Replacements in a minibinder against a CinA family protein

The target was a CinA family protein from Gammaproteobacteria.

Target sequence: MPETEIVRICEHIGIRLRELGGHLVTVESCTGGGIAWHITSVSGSSDWFDRSLVTYSNRAKTELAGVPEVLIDEHGAVSEQTAVAMAEGGMAFSGADFALSVTGIAGPDGGSEEKPVGTVCFAWSHRGPGDFRVVETDTRRFPGSRNDVRLASILHALAGFSSMLDRVGNRQGS

Starting binder sequence: MSEKEKTLETLRKQFKEAGKIYVALVPAAIKNLGITDPTEEELLKSKLRQIYFKIAGIFNKAIFAVERL

This is the structural model for those sequences.
Amino acid sequence: MPETEIVRICEHIGIRLRELGGHLVTVESCTGGGIAWHITSVSGSSDWFDRSLVTYSNRAKTELAGVPEVLIDEHGAVSEQTAVAMAEGGMAFSGADFALSVTGIAGPDGGSEEKPVGTVCFAWSHRGPGDFRVVETDTRRFPGSRNDVRLASILHALAGFSSMLDRVGNRQGS
Amino acid sequence: MSEKEKTLETLRKQFKEAGKIYVALVPAAIKNLGITDPTEEELLKSKLRQIYFKIAGIFNKAIFAVERL
């Protein structure tokens, strides 16, 4: 069940972030705060979860997360470029060491032939050694209703973040 | 349009221009300076990104302040 898996993933994220000594910021759009809601349903998440920015409108992406408006104009609000800028803004404004971002078309309206309903873009970001910033992205198309797309997005964002933390931890352990 | 609304419009327009400059500046600087070393490239990107987000933070705070007038 997705809810049980989400809890397990959040518990794992917490273990890894406590080991790394880092904090997470989330920047959400189509998920409407659902990632933050699931994270904060886990006891002890305040040890590693800093905040969420719910940048639902395009203006909020710029005015809360600093997303350059030209990226939205050129690539759309649902794009990996916009997702990266959302995550980078979250880190910049919070001072958090890690970020994840989600922007997508949950439906039932808002899709196009190029970006149909269910299209969701993700970014996961952290500071590497020195001044390096490491970012990973993904684009998925999830089936089902608006709530199905939102729940799948929450799960994918958290699972992707958990996997990235495992890779970060393995490099430090090597 | 009220003076408040005119001020907000100006701030938002200037913020949009700052974003355009940043997005264009990063690839142009790498190309024009002939930077080919990936480490040097990422260092420059990181510095310009930090500068942009400091500027964006100033605009965000200014807009919040004017909105509350």

All structures and binding changes described here came from computational prediction for each variant, and none was measured.

Step 1. Predicted binding verdict for Lys16 to Tyr and Asn60 to Gln in the binder: worsened. Lys16, in the first helix, had formed salt bridges with the target's Glu69 and Asp73. Tyrosine still lay against Glu69 and hydrogen-bonded to Asp73, but brought no charge to this acidic patch. In the second helix, Gln60 kept the hydrogen bond to the backbone of target Glu63 and also reached Leu64 and Phe93. The lost charge pairing may have outweighed these additions, and the starting design remained the template.

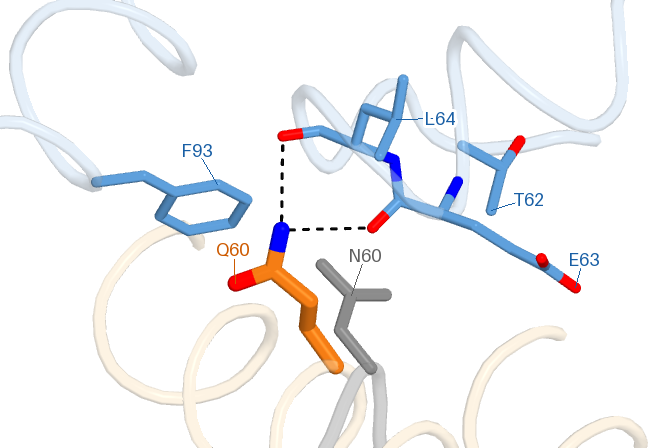
Binder Asn60 to Gln near target Thr62, Glu63, Leu64 and Phe93, with the old side chain gray, the new one orange and target residues blue. Dashes in these pictures mark polar contacts in a single prediction; a bond that most other predictions lack is treated as absent in the text.

Step 2. With Lys47 to Asp and Arg49 to Asp, predicted binding came out far weaker than for the template. Both positions lay in the second helix. Lys47 had made no lasting contact, while Arg49 had rested against the target's Glu88 and Arg133, close to the like charge of the latter. The variant could not be placed reliably, so its contacts were unknown. Repulsion between Asp49 and target Glu88 was one possible cause.

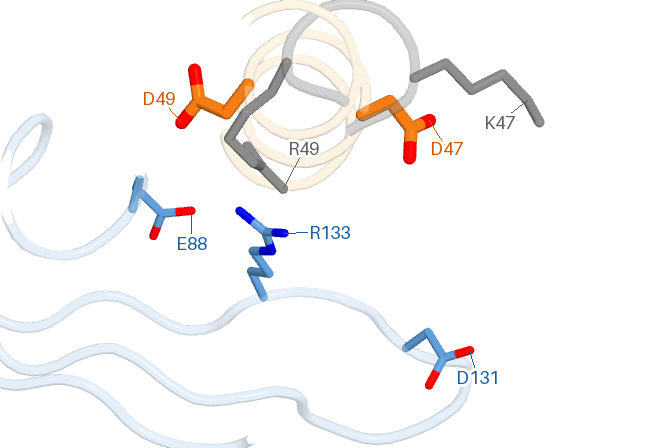
Binder Arg49 to Asp and Lys47 to Asp, with target Glu88, Asp131 and Arg133.

Step 3. The binder bearing Tyr22 to Leu and Arg49 to Glu was predicted to stick to the target far worse than the template. Tyr22, in the first helix, had covered the target's Pro68, and aromatic rings often stack well on proline. Leucine gave up that flat face, and glutamate again put an acid where target Glu88 had been a neighbor. No dependable complex emerged to show which mattered more.

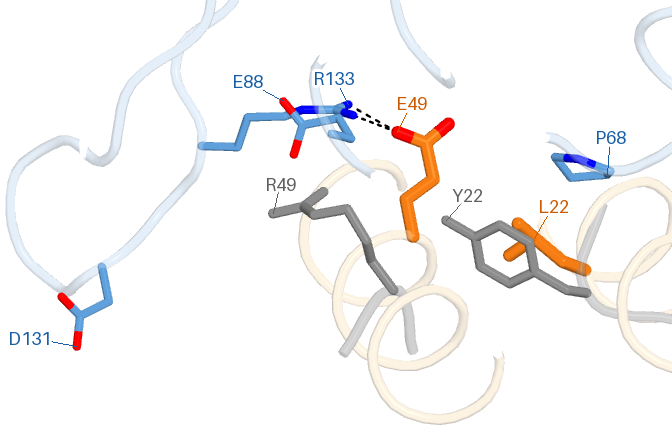
Binder Arg49 to Glu and Tyr22 to Leu, with target Pro68, Glu88, Asp131 and Arg133.

Step 4. Following Arg49 to Lys and Phe53 to Met, predicted binding was greatly reduced. Phe53, in the second helix, had occupied a patch formed by the target's Gly66, Glu88, Gly89, Ala92 and Phe93. Glycine and alanine leave room for a broad, rigid ring, which flexible methionine might fill less well. The binder's placement was uncertain, however, and an effect of Lys49 could not be excluded.

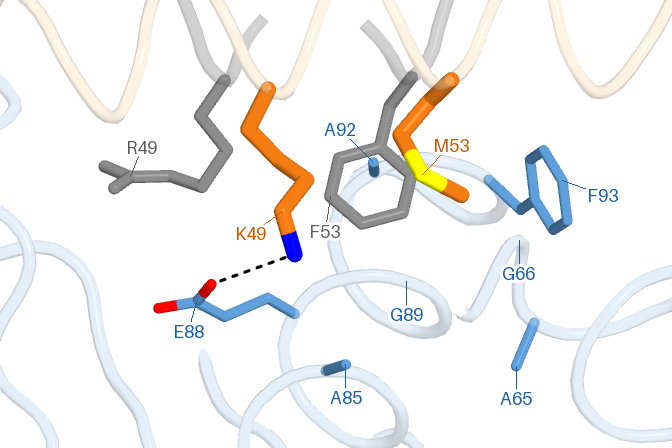
Binder Phe53 to Met and Arg49 to Lys, with target residues including Gly66, Glu88, Gly89, Ala92 and Phe93.

Step 5. Predicted binding verdict for Val23 to Ile, Leu43 to Tyr and Tyr52 to Phe: greatly worsened. Binder Val23 had nestled among the target's nonpolar Pro68, Val70 and Leu71, while Leu43 had no regular partner. Binder Tyr52 had touched target Gly66 and Pro68 and hydrogen-bonded to the Gly66 backbone, a bond that requires the hydroxyl phenylalanine lacks. Losing it, or adding bulk at the other positions, may have unsettled the complex, for which no trustworthy arrangement was found.

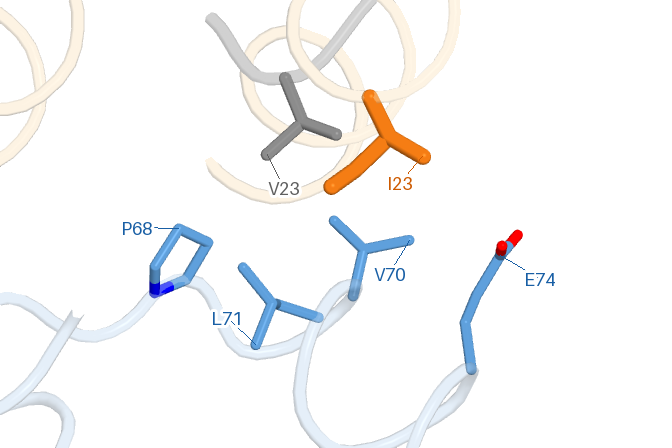
Binder Val23 to Ile, with target Pro68, Val70, Leu71 and Glu74.

Step 6. With Arg49 to Asn and Ala56 to Gln, modelled binding came out much weaker than for the template. Binder Ala56 had only grazed the target's Gly66 and Phe93, one helical turn from the binder's Phe53, so a longer polar side chain might have crowded that patch. Asparagine removed the charge at position 49, but with no reliable structure its own effect stayed unclear.

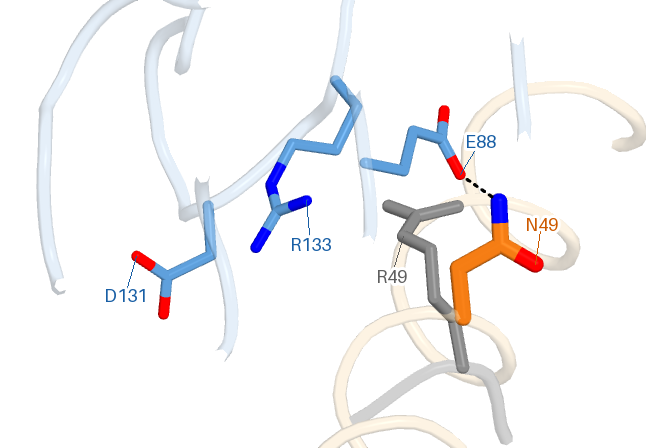
Binder Arg49 to Asn, with target Glu88, Asp131 and Arg133.

Step 7. The binder bearing Tyr22 to Arg and Tyr52 to Phe was expected to hold the target far less well than the template. Both tyrosines had flanked the target's Pro68, one from each binder helix. The replacements exchanged one ring for a flexible, charged chain and stripped the hydroxyl from the other. The binding position could not be established, so damage to the fit around Pro68 was only an inference.

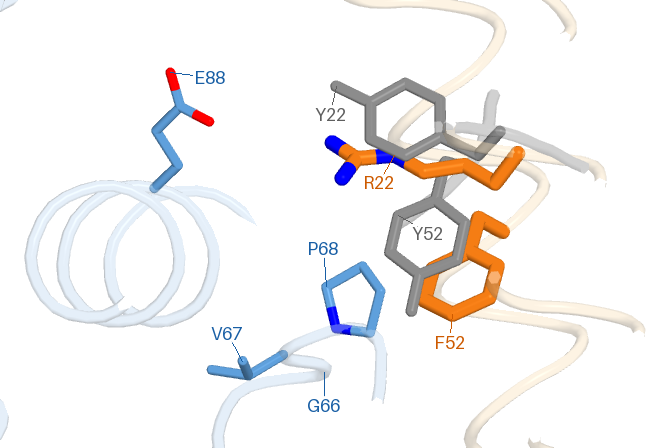
Binder Tyr52 to Phe and Tyr22 to Arg, with target Gly66, Val67, Pro68 and Glu88.

Step 8. Following Val23 to Thr and Tyr52 to Gln, predicted binding was sharply reduced. Threonine resembles valine in shape, but it brought a hydroxyl to the position facing the target's Pro68, Val70 and Leu71. Glutamine could still donate a hydrogen bond, yet offered no ring to target Pro68. Both plausibly weakened nonpolar contact, although the prediction did not settle on a credible complex.

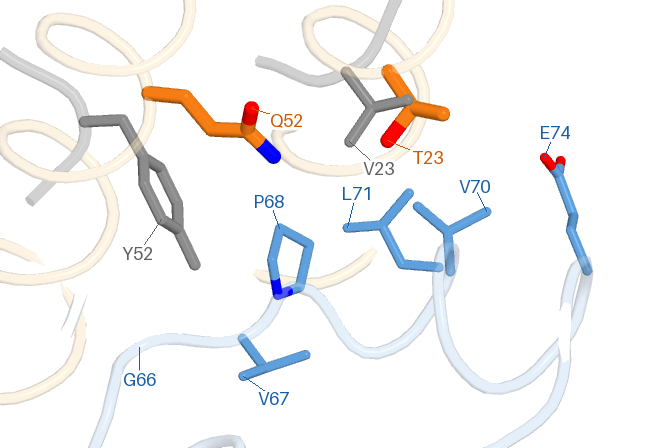
Binder Val23 to Thr and Tyr52 to Gln, with target Gly66, Val67, Pro68, Val70, Leu71 and Glu74.

Step 9. Predicted binding verdict for Phe15 to Leu, Leu43 to Val and Arg49 to Ala: greatly improved. The new side chains themselves did little: Leu15 loosened the contact with the target's Thr62, Val43 just reached Phe132, and Ala49 only brushed Glu88, no longer setting a positive charge beside Arg133. The binder shifted, its Tyr22 gaining contact with target Ala85 and a hydrogen bond to Glu88, while its Arg12 lost a salt bridge to target Glu63. Charge relief alone seemed an incomplete explanation, since the variants with Asp, Glu or Asn at position 49 had fared badly. Smaller side chains may together have allowed a better seating. This variant became the template.

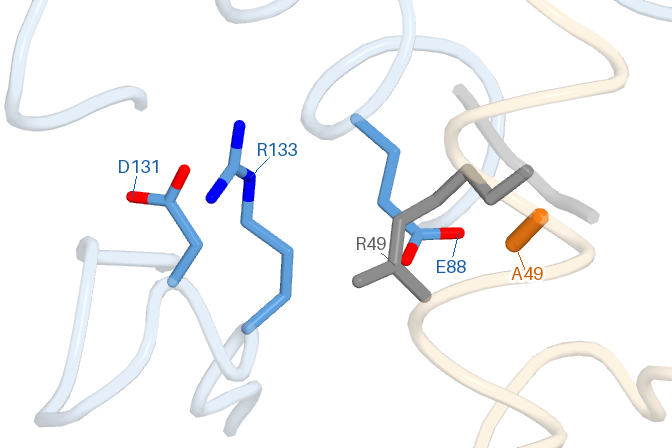
Binder Arg49 to Ala, with target Glu88, Asp131 and Arg133.

Step 10. With Ala28 to Gly and Tyr52 to Phe, predicted binding came out far weaker than for the template. Phe52 stayed against the target's Pro68 but lost the hydrogen bond to the Gly66 backbone. Gly28 gave up a faint contact with target Gln81 and may have loosened the first helix. The binder moved, and its Tyr22 lost the contacts with target Ala85 and Glu88. Binder Lys16 regained a salt bridge to target Glu69, evidently without compensating.

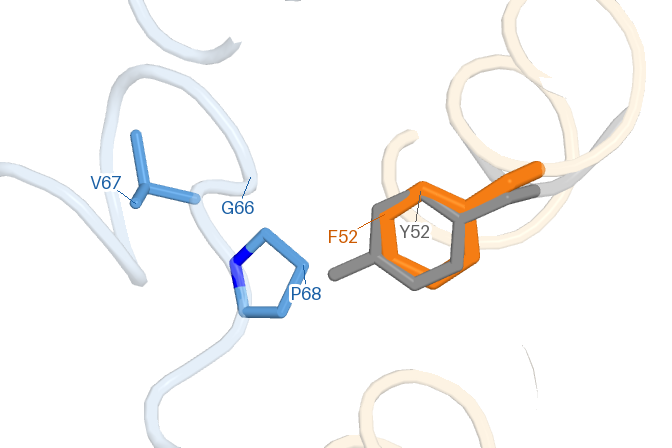
Binder Tyr52 to Phe, with target Gly66, Val67 and Pro68.

Step 11. The binder bearing Ser46 to Pro and Phe53 to Pro was predicted to stick far worse than the template. Ser46 had touched the target's Phe132 and hydrogen-bonded to the Arg133 backbone, and Phe53 had spanned target Gly66, Ala85, Glu88, Gly89 and Ala92. Proline offered neither hydroxyl nor aromatic ring, and it interrupts a helix's backbone hydrogen bonds. The second helix was probably disrupted, and no convincing complex was obtained.

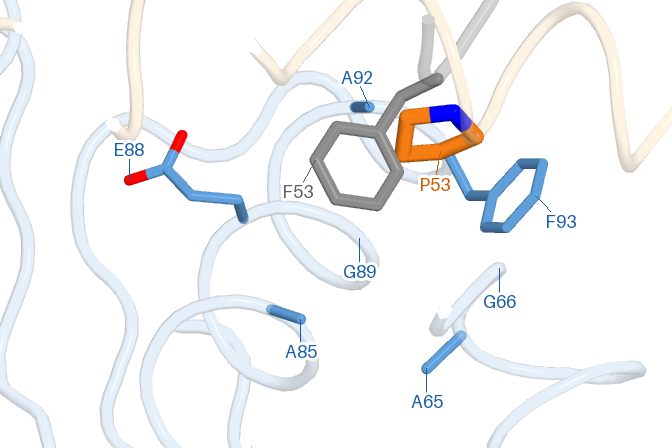
Binder Phe53 to Pro, with target residues including Gly66, Ala85, Glu88, Gly89 and Ala92.

Step 12. Following Leu15 to Tyr and Leu33 to Gln, predicted binding was enhanced. Where Leu15 had skimmed the target's Thr62, Tyr15 lay against Pro68 and Glu69 and hydrogen-bonded to the Glu69 backbone. In the binder's loop, Leu33 had lacked a stable partner. Gln33 now met a target strand, pairing backbone to backbone with Val135, resting on Glu136 and hydrogen-bonding to both the backbone and side chain of Thr137. An amide suits such a polar edge, though either replacement could have driven the gain. As the binder shifted, its Tyr22 reached target Leu71, but the hydrogen bonds from Tyr22 to target Glu88 and from Tyr52 to target Gly66 disappeared, so neither appeared essential here. This variant became the template.

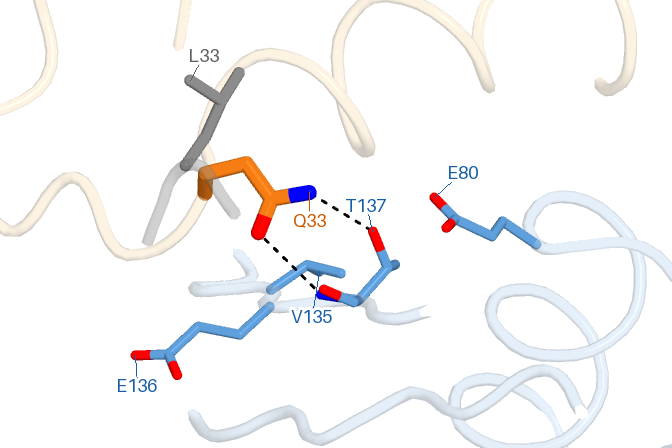
Binder Leu33 to Gln, with target Glu80, Val135, Glu136 and Thr137.

Step 13. Predicted binding verdict for Ala49 to Arg and Asn60 to Tyr: greatly worsened. Ala49 had by now made no consistent contact, and Asn60 only slight ones with the target's Thr62 and Glu63. Arg49 pressed against target Val84 and Glu88, and Tyr60 against Phe93. The binder moved, and its Tyr15 left target Pro68 and Glu69 for the backbone of Thr62. The added bulk may have pushed it out of its better seating, consistent with step 9.

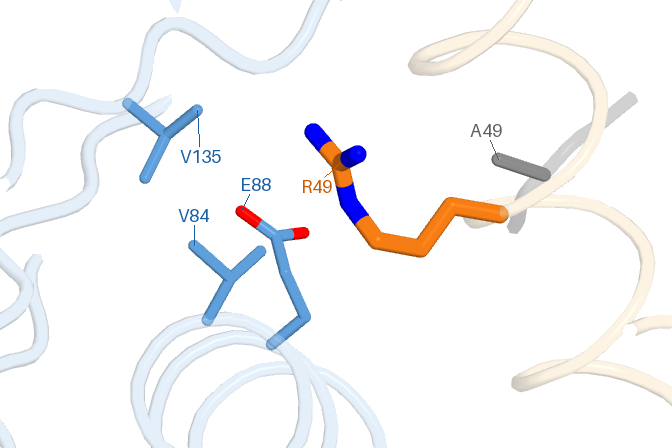
Binder Ala49 to Arg, with target Val84, Glu88 and Val135.

Step 14. With Tyr22 to Val, Val26 to Tyr and Gln50 to Glu, modelled binding came out much weaker than for the template. Val22 kept the target's Pro68 but lost Leu71 and Ala85. Tyr26 reached target Glu88 and Arg133 instead of Gln81, hydrogen-bonding to Glu88. Glu50 traded hydrogen bonds with target Arg133 and the Asp131 backbone for salt bridges to Arg127 and Arg133. Binder Tyr15 also lost touch with target Pro68. The attractive new charge pairs apparently could not offset the thinner nonpolar contact and lost hydrogen bonds.

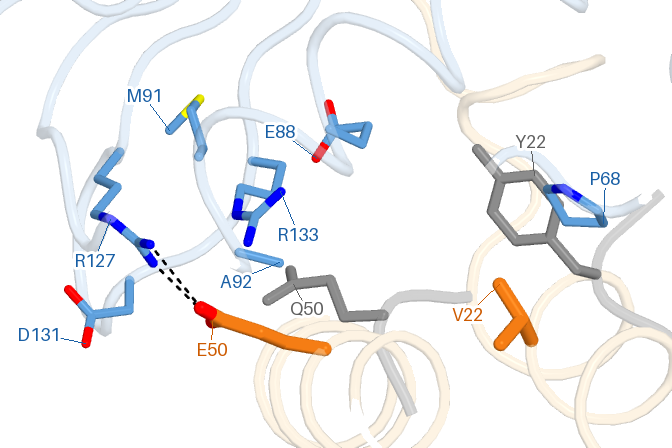
Binder Gln50 to Glu and Tyr22 to Val, with target residues including Pro68, Arg127, Asp131 and Arg133.

Step 15. The binder bearing Tyr15 to Trp, Val23 to Ile and Gln33 to Leu was predicted to stick worse than the template. Trp15 sat on the target's Thr62, giving up Pro68 and the hydrogen bond to Glu69. Leu33 lost the bonds to target Val135 and Thr137 and scarcely met Glu136. Ile23 added target Val70 to its contact with Leu71, and the hydrogen bonds of binder Tyr22 and Tyr52 returned. The decline therefore most plausibly came from undoing the contacts gained in step 12.

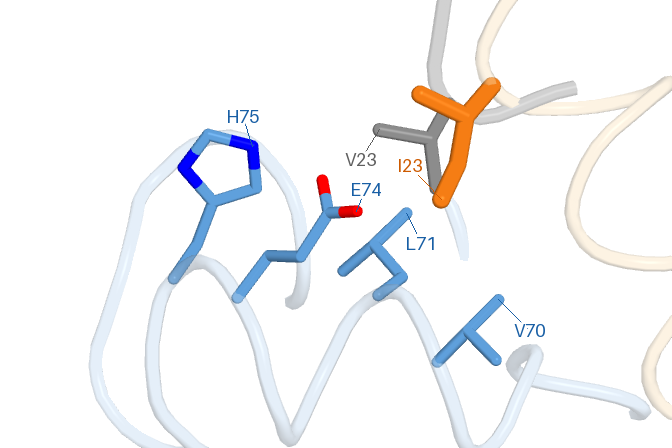
Binder Val23 to Ile, with target Val70, Leu71, Glu74 and His75.

Step 16. Following Pro27 to Glu and Ala65 to Ile, predicted binding was enhanced. Pro27 had made no persistent contact, whereas Glu27 lay against the target's His75 and hydrogen-bonded to it, despite the like charge of nearby Glu74. Removing a proline may also have steadied the first helix. Binder Val26 gained contact with target Val84, and binder Val43 with target Gly130, while Gln33 lost its backbone bond to target Val135. Position 65 stayed clear of the target, so the contacts did not explain any contribution from isoleucine. This variant became the template.

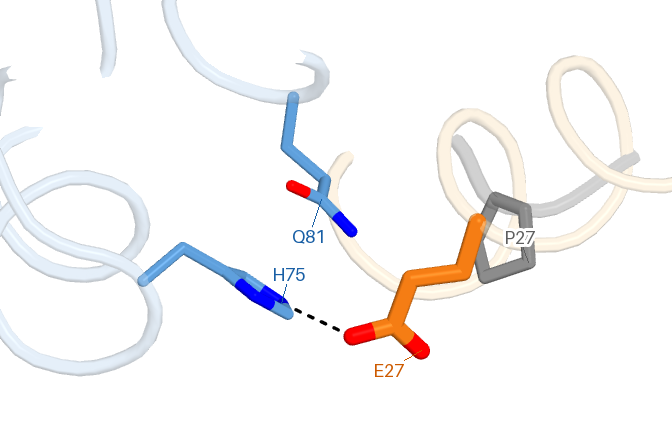
Binder Pro27 to Glu, with target His75 and Gln81.

Step 17. Predicted binding verdict for Tyr22 to Asp and Ile35 to Phe: greatly worsened. Tyr22 had bridged the target's Pro68, Leu71 and Ala85, a nonpolar surface poorly suited to a short acid, especially with Glu88 nearby. Ile35, in the binder's loop, had leaned on target Phe132, where a larger ring might not fit. The variant had no reliable placement, leaving both explanations open.

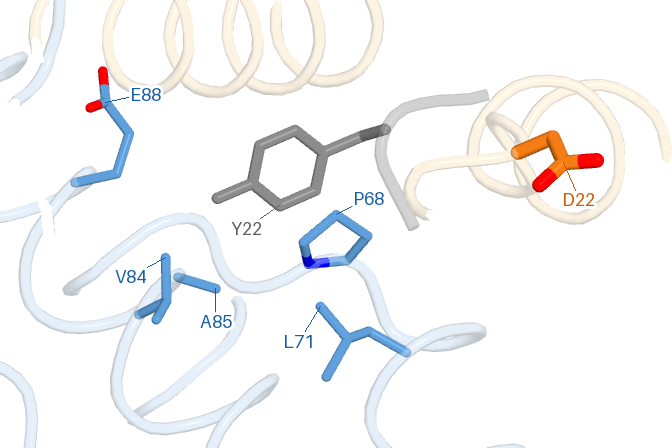
Binder Tyr22 to Asp, with the variant laid onto the template's pose beside target Pro68, Leu71, Val84, Ala85 and Glu88.

The best design overall came from step 16. It carried Phe15 to Tyr, Pro27 to Glu, Leu33 to Gln, Leu43 to Val, Arg49 to Ala and Ala65 to Ile. Its interface was modelled with confidence, and its predicted binding was far stronger than the starting design's.

Final binder sequence: MSEKEKTLETLRKQYKEAGKIYVALVEAAIKNQGITDPTEEEVLKSKLAQIYFKIAGIFNKAIFIVERL

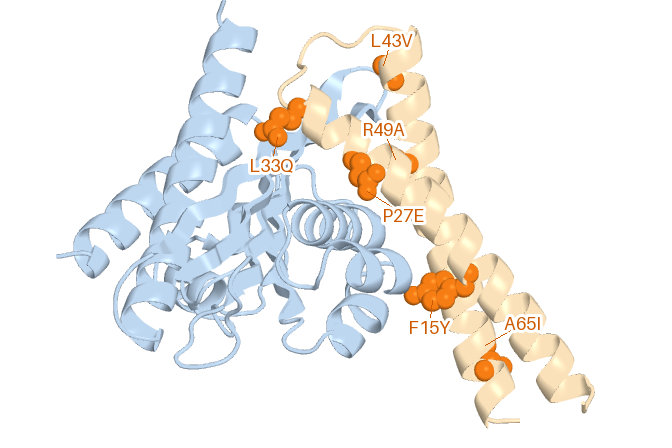
The whole final complex, with the target pale blue, the binder pale orange and the side chains that differ from the start as orange spheres.

Because replacements were always made together, the preferences at single positions remained inferences. The predictions favored an aromatic core, with binder Tyr22 across target Pro68, Leu71 and Ala85, and binder Phe53 over target Gly66, Pro68, Ala85, Glu88, Gly89 and Phe93. Every variant that replaced either fared far worse. So did every variant replacing Tyr52, although it was no longer a main contact in the final design. Around this core, the best design set aliphatic side chains at 23, 26 and 30 against target Leu71, Gln81 and Val84, and gathered Ile35, Pro38 and Val43 around target Phe132.

At the edges, the predictions favored hydrogen-bonding side chains: binder Tyr15 for the target's Glu69 backbone, Glu27 for His75, Gln33 for Thr137, and Ser46 and Gln50 for the strand bearing Asp131 and Arg133. At position 49, they favored a small alanine. They argued against larger or charged residues there, loss of the core rings, new prolines in the second helix, and salt bridges gained at the expense of the fit around target Pro68.